# Substitutions in a minibinder against an HTH arsR-type domain-containing protein

The target is an HTH arsR-type domain-containing protein: MGHGAKPPTTAAPRTRLTPQAAQQVATTLQALSTPSRLLILARLREGPLAATELAAEVGMEQSACSHQLRLLRNLGLVLGTRKGRSVVYSLYDNHVAELLDQALYHVEHQRLGLPDPAPEDPGR

Starting binder: SYAAKKLLARLKARRAYLFDKIDYLDELAKKNPSPAVEQESKDTLEDIMFLTDPIADVEEYIRNN

Backbone model:
Amino acid sequence: MGHGAKPPTTAAPRTRLTPQAAQQVATTLQALSTPSRLLILARLREGPLAATELAAEVGMEQSACSHQLRLLRNLGLVLGTRKGRSVVYSLYDNHVAELLDQALYHVEHQRLGLPDPAPEDPGR
Amino acid sequence: SYAAKKLLARLKARRAYLFDKIDYLDELAKKNPSPAVEQESKDTLEDIMFLTDPIADVEEYIRNN
Repeated sequence: MGHGAKPPTTAAPRTRLTPQAAQQVATTLQALSTPSRLLILARLREGPLAATELAAEVGMEQSACSHQLRLLRNLGLVLGTRKGRSVVYSLYDNHVAELLDQALYHVEHQRLGLPDPAPEDPGR
Repeated sequence: SYAAKKLLARLKARRAYLFDKIDYLDELAKKNPSPAVEQESKDTLEDIMFLTDPIADVEEYIRNN
């Protein structure tokens, strides 16, 4: 079955942000504001994982990880799929992965004091 | 705690039942594909994922008590 194909990268028109869309974006970003959730999402960026293995790899209690996964799933950031007699979790789509990458890149850019990179893409 | 261990056993038995149900629905779909069967399988998986929290909570309680 086709997976969520990444939309083409183009010079996108500016979409006016409605108040409803602004609220949805704000809710998503607030969900990312917790270090434990970021660690979970960063690990899932490397590939799908069951909750018990994920908890061990990110160094948190299994119940806490399970509760975070439920929250992230309800917010559309994480998917659960069946693999045999187990459920494996993954990032919802590549947009979530890209969001994480940009946040991490931005933080590292500021920490190292680097100048803004030259424009290399045709824009969005 | 005896009561917590009984609860955990019941939750795990329900999870096992739900996996058996998905196995059945997947076999049924191979013979007779149906949107209704596919939806029931998705709903069953959702139920399994909802059990993850209480199972983990009870397991942690047992470990700490």

All structures and changes in binding described here come from computation, not measurement.

## Round 1

Problem: Does the binder variant p.Met49Lys lose or gain affinity relative to the starting design, the first template?

Solution: It loses a great deal of predicted affinity. Met49, on the binder's second helix, rests against target Arg73, Gly80, Val87 and Tyr89, whereas the variant cannot be placed reliably. Lysine's charge probably suits neither this partly apolar patch nor its arginine.

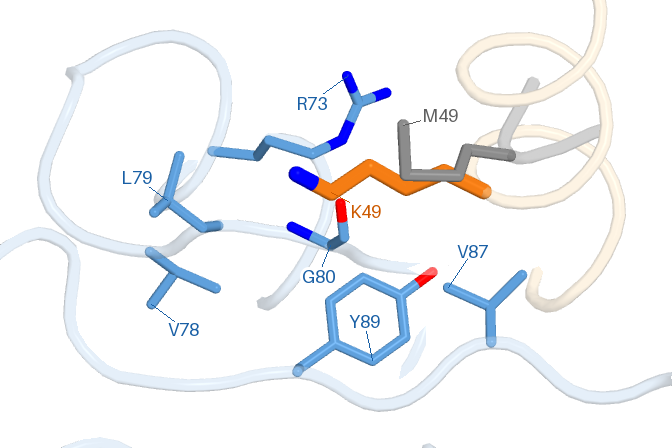
The p.Met49Lys variant overlaid on the template's pose, with the old side chain gray, the new one orange and target residues, including Arg73, Val87 and Tyr89, blue. Throughout, dashed lines are the polar contacts of just the one model drawn; the description keeps to bonds found in a majority of the models.

## Round 2

Problem: Does p.Met49Arg compromise binding?

Solution: Yes, predicted binding is severely compromised. Again no dependable complex emerges. Arginine is long enough to replace methionine, but presumably brings the same unwelcome charge toward target Arg73.

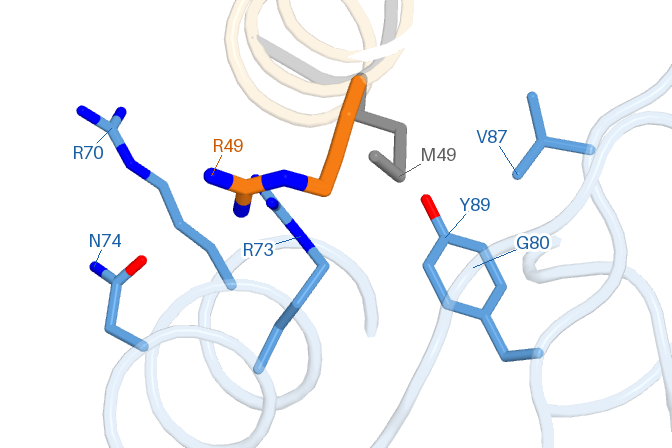
The p.Met49Arg variant overlaid on the template's pose, with target Arg70, Arg73 and Tyr89.

## Round 3

Problem: How would you characterise the effect of p.Leu45Ile on binding?

Solution: Unfavourable: modelled binding suffers. Leu45, on the binder's second helix, lies against target Thr81, and with isoleucine the binder's placement becomes uncertain. Both are hydrophobic, so shape seems to matter: isoleucine branches closer to the backbone.

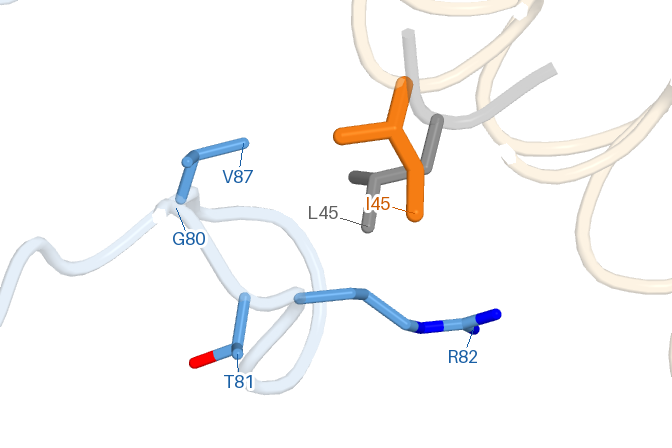
Substitution p.Leu45Ile with target Thr81, Arg82 and Val87.

## Round 4

Problem: Could you tell me whether p.Asp20His loses or gains affinity?

Solution: It loses heavily in the prediction. Asp20, on the binder's first helix, forms a salt bridge with target Arg85. The variant has no trustworthy binding mode, probably because a mostly neutral histidine cannot replace that charge pairing.

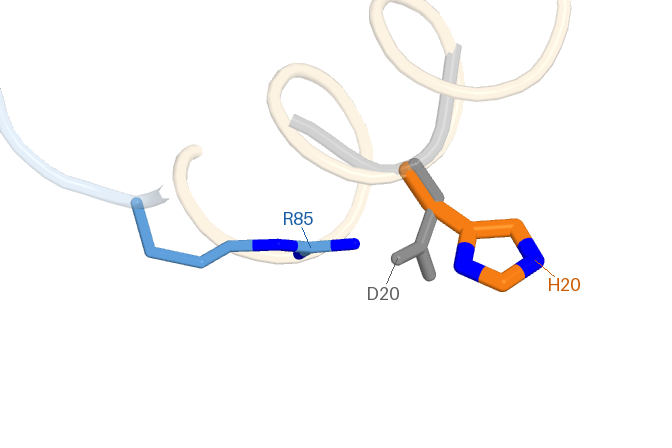
The p.Asp20His variant overlaid on the template's pose, with target Arg85.

## Round 5

Problem: Is binding compromised by p.Met49Asn?

Solution: Yes, computed binding is far weaker, and the binder's position is unresolved. Asparagine is uncharged, so positive charge cannot explain every loss here. The patch around target Val87 and Tyr89 appears to need methionine's apolar reach.

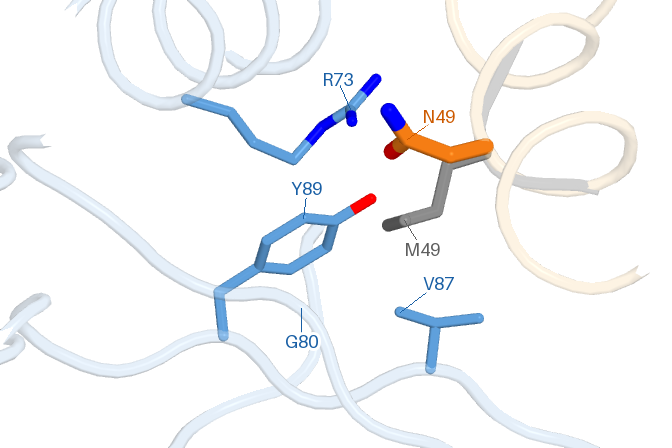
The p.Met49Asn variant overlaid on the template's pose, with target Arg73, Val87 and Tyr89.

## Round 6

Problem: What effect does p.Leu45Glu have on binding?

Solution: Very unfavourable: predicted binding drops sharply. No convincing arrangement replaces leucine's contact with target Thr81. Even near target Arg82, an acid seems a poor exchange for hydrophobic packing.

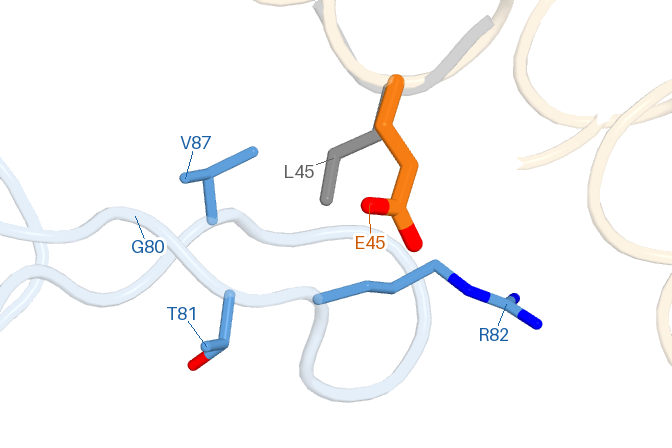
The p.Leu45Glu variant overlaid on the template's pose, with target Thr81, Arg82 and Val87.

## Round 7

Problem: Does p.Thr52Glu lose or gain affinity relative to the template?

Solution: It gains predicted affinity and becomes the template. Thr52, on the binder's second helix, only grazes target Ser66 and Tyr89. The longer glutamate lies against Tyr89 and hydrogen-bonds to it, which likely explains the gain. Binder Arg15 also acquires a hydrogen bond to the backbone of target Arg85.

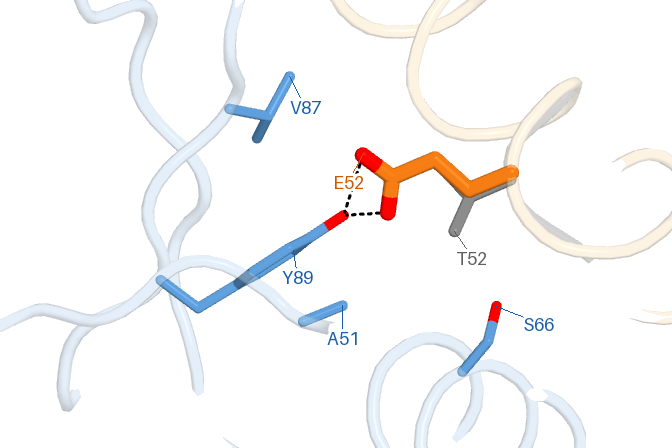
Substitution p.Thr52Glu with target Ser66, Val87 and Tyr89.

## Round 8

Problem: Can you tell me if p.Asp53Phe compromises binding?

Solution: Yes, modelled binding is badly compromised. Asp53, on the binder's second helix, hydrogen-bonds to target Ser66 and His67 and pairs with Arg70. Phenylalanine instead meets target Ala51, Thr52, Gln62, Cys65 and Ser66. The binder shifts, making some new contacts but losing those from its Arg15, Leu45 and Met49 to target Arg85, Thr81 and Arg73, respectively. The ring is probably too bulky for the original fit.

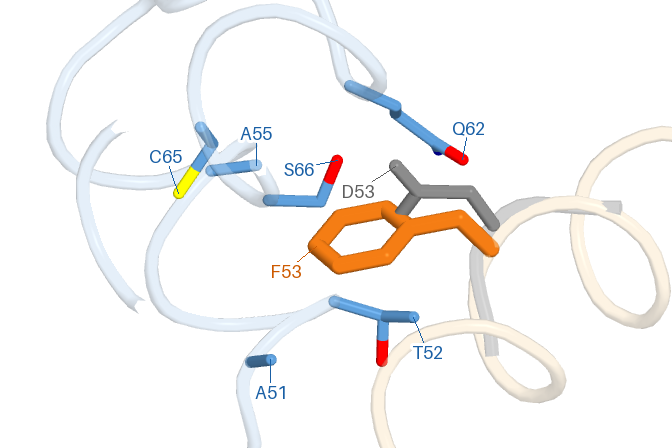
Substitution p.Asp53Phe, the old binder overlaid on the new pose, with target Ala51, Gln62 and Ser66.

## Round 9

Problem: How would you characterise the effect of p.Phe50Asp?

Solution: Favourable: predicted binding improves, and the substitution joins the template. Phe50, on the binder's second helix, leans on target Arg70, while aspartate forms a salt bridge with target Arg73. An acid plausibly complements this basic surface better. Binder Asp53 also gains a hydrogen bond to the backbone of target His67.

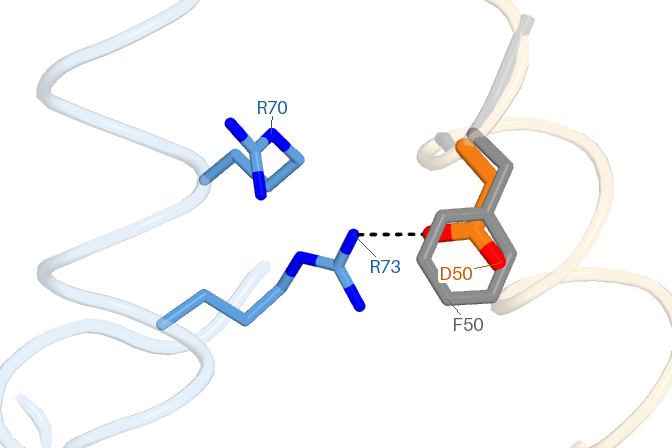
Substitution p.Phe50Asp with target Arg70 and Arg73.

## Round 10

Problem: Is affinity lost or gained with p.Glu46Asp?

Solution: Neither gain nor loss is predicted, so the template stays. Either acid at this second-helix position pairs with target Arg73. Binder Asp53 loses its hydrogen bonding to target Ser66 and its packing against Arg70, at no evident cost.

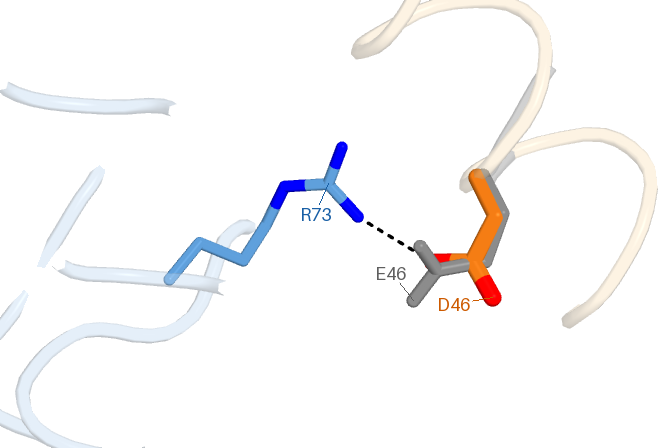
Substitution p.Glu46Asp with target Arg73.

## Round 11

Problem: Does p.Leu45Ser compromise binding?

Solution: Yes, binding is expected to be much weaker, and the model cannot settle the binder's position. Small, polar serine probably cannot reproduce leucine's fit against target Thr81, which isoleucine and glutamate also seem to miss.

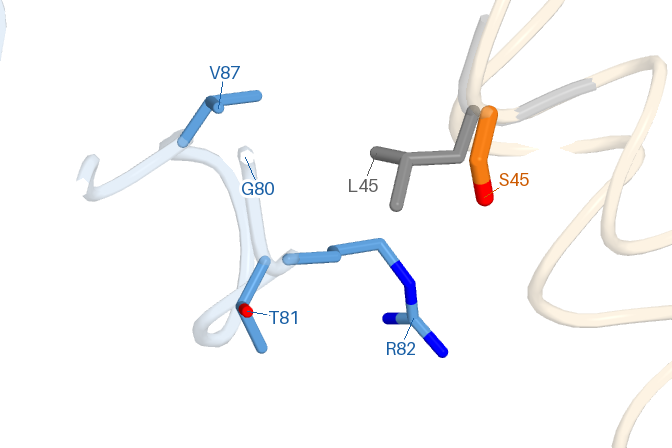
Substitution p.Leu45Ser with target Thr81, Arg82 and Val87.

## Round 12

Problem: What is the effect of p.Asp23Arg on binding?

Solution: Unfavourable: computed binding suffers. Asp23, on the binder's first helix, forms salt bridges with target Arg82 and Arg85. Arginine makes no lasting contact, presumably because those same partners now repel it.

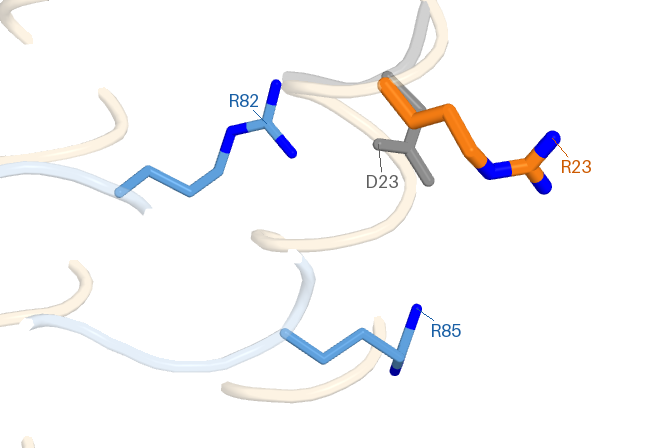
Substitution p.Asp23Arg with target Arg82 and Arg85.

## Round 13

Problem: Could you tell me whether p.Asp50Glu loses or gains affinity?

Solution: Neither, by prediction, and the template keeps Asp50. Glutamate retains the salt bridge to target Arg73 and adds one to Arg70. Negative charge appears to matter more here than length.

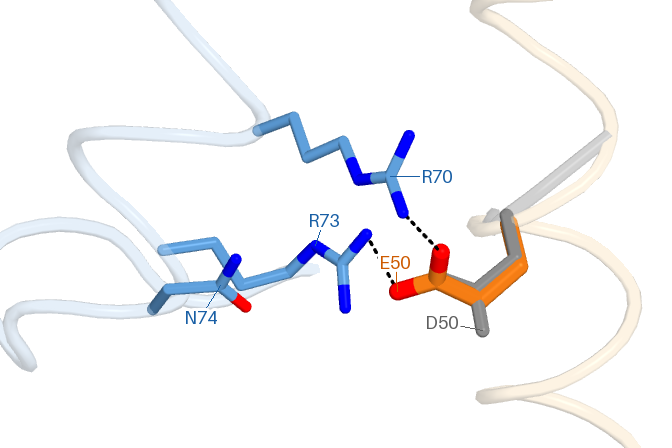
Substitution p.Asp50Glu with target Arg70, Arg73 and Asn74.

## Round 14

Problem: Is binding compromised by p.Ala16Tyr?

Solution: No, modelled binding is intact but no better, so the template stays. Both residues at this first-helix position merely brush target Arg85, and the ring finds no further partner.

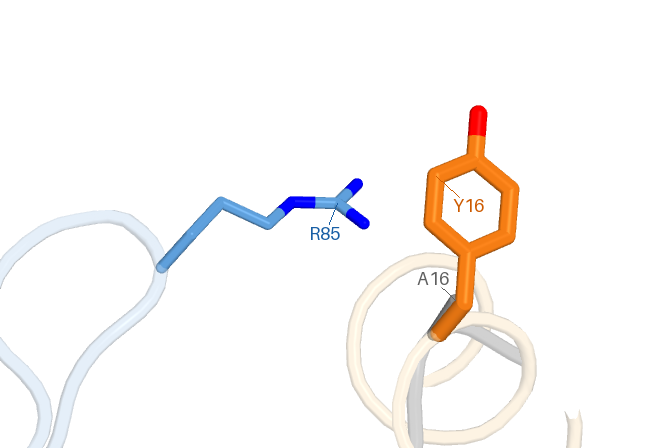
Substitution p.Ala16Tyr with target Arg85.

## Round 15

Problem: How does p.Ile48Val affect binding?

Solution: The effect is neutral: predicted binding is essentially unaltered, and the template keeps Ile48. Either side chain on the second helix only skims target Val87. Binder Leu45 gains packing against target Arg82, while binder Asp53 loses packing against target His67.

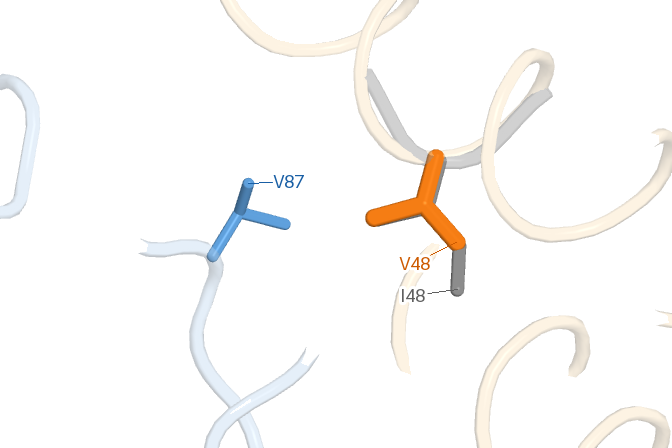
Substitution p.Ile48Val with target Val87.

## Round 16

Problem: Does p.Asp53Val lose or gain affinity relative to the template?

Solution: It gains predicted affinity and is carried forward. Aspartate's hydrogen bonds to target Ser66 and His67 and its salt bridge to Arg70 disappear, and valine simply nestles against those residues. A compact apolar group may avoid the cost of stripping water from a charge, without phenylalanine's bulk.

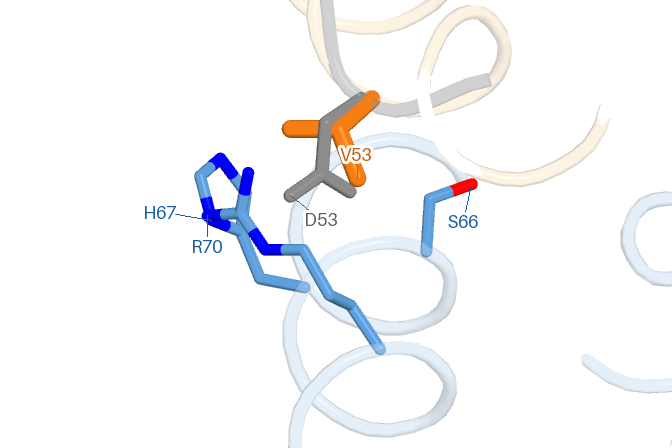
Substitution p.Asp53Val with target Ser66, His67 and Arg70.

## Round 17

Problem: Can you tell me if p.Asp26Gly compromises binding?

Solution: It doesn't; computed binding is about the same, and the template stays. Glycine removes a salt bridge from the binder's first helix to target Arg82. That link may be dispensable because binder Asp23 pairs with the same arginine.

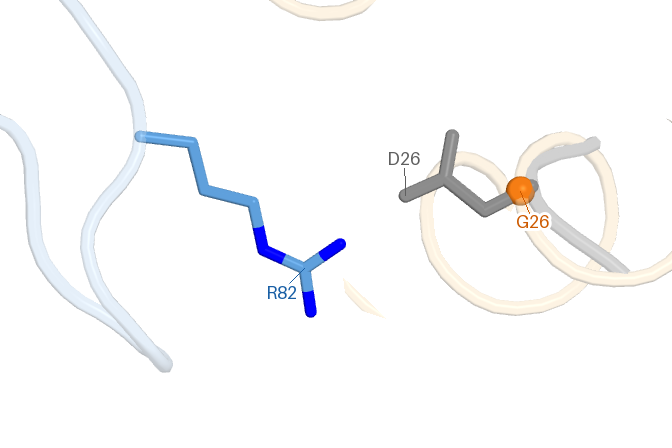
Substitution p.Asp26Gly with target Arg82.

## Round 18

Problem: How would you characterise the effect of p.Ile22Met?

Solution: Neutral: predicted binding hardly moves, and the template keeps Ile22. Both side chains reach from the first helix to lie against target Arg82, suggesting some freedom in hydrophobic shape.

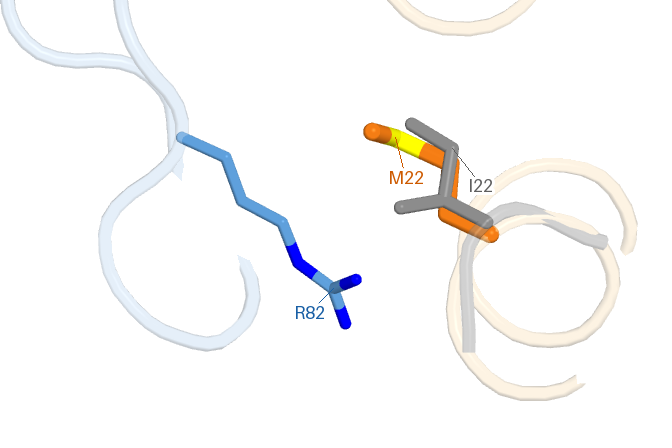
Substitution p.Ile22Met with target Arg82.

## What does this target want from a binder?

The best design carries p.Thr52Glu, p.Phe50Asp and p.Asp53Val. It is predicted to bind far better than the start, with a confidently modelled interface.

Final binder: SYAAKKLLARLKARRAYLFDKIDYLDELAKKNPSPAVEQESKDTLEDIMDLEVPIADVEEYIRNN

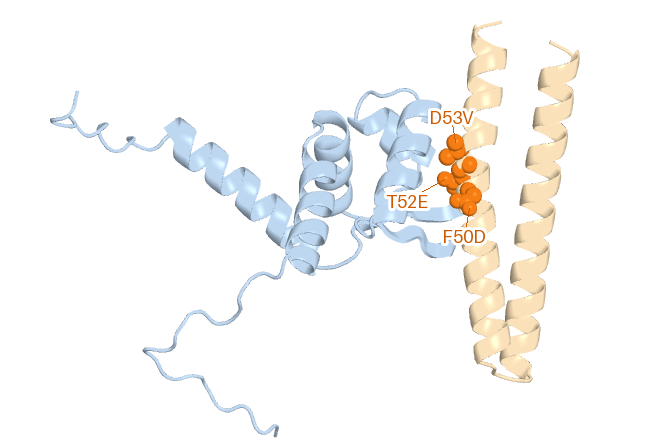
The whole final complex, target pale blue and binder pale orange, with side chains that differ from the start as orange spheres.

The predictions favour acids facing the target's arginines: binder Asp20 and Asp23 toward target Arg85, with Asp23 also reaching Arg82, and either acid at binder positions 46 and 50 toward target Arg73. They also favour binder Glu52 hydrogen-bonded to target Tyr89.

Among these charges, the models prefer well-fitted apolar side chains: binder Leu45 against target Thr81, binder Met49 against target Val87 and Tyr89, and a compact binder Val53 against target Ser66, His67 and Arg70. Binder positions 16, 22, 26 and 48 each tolerate the one alternative tried.

On the binder, the predictions argue against giving up the acids at 20 and 23, placing polar or charged residues at 45 or 49, changing the branching at 45, or putting a bulky ring at 53.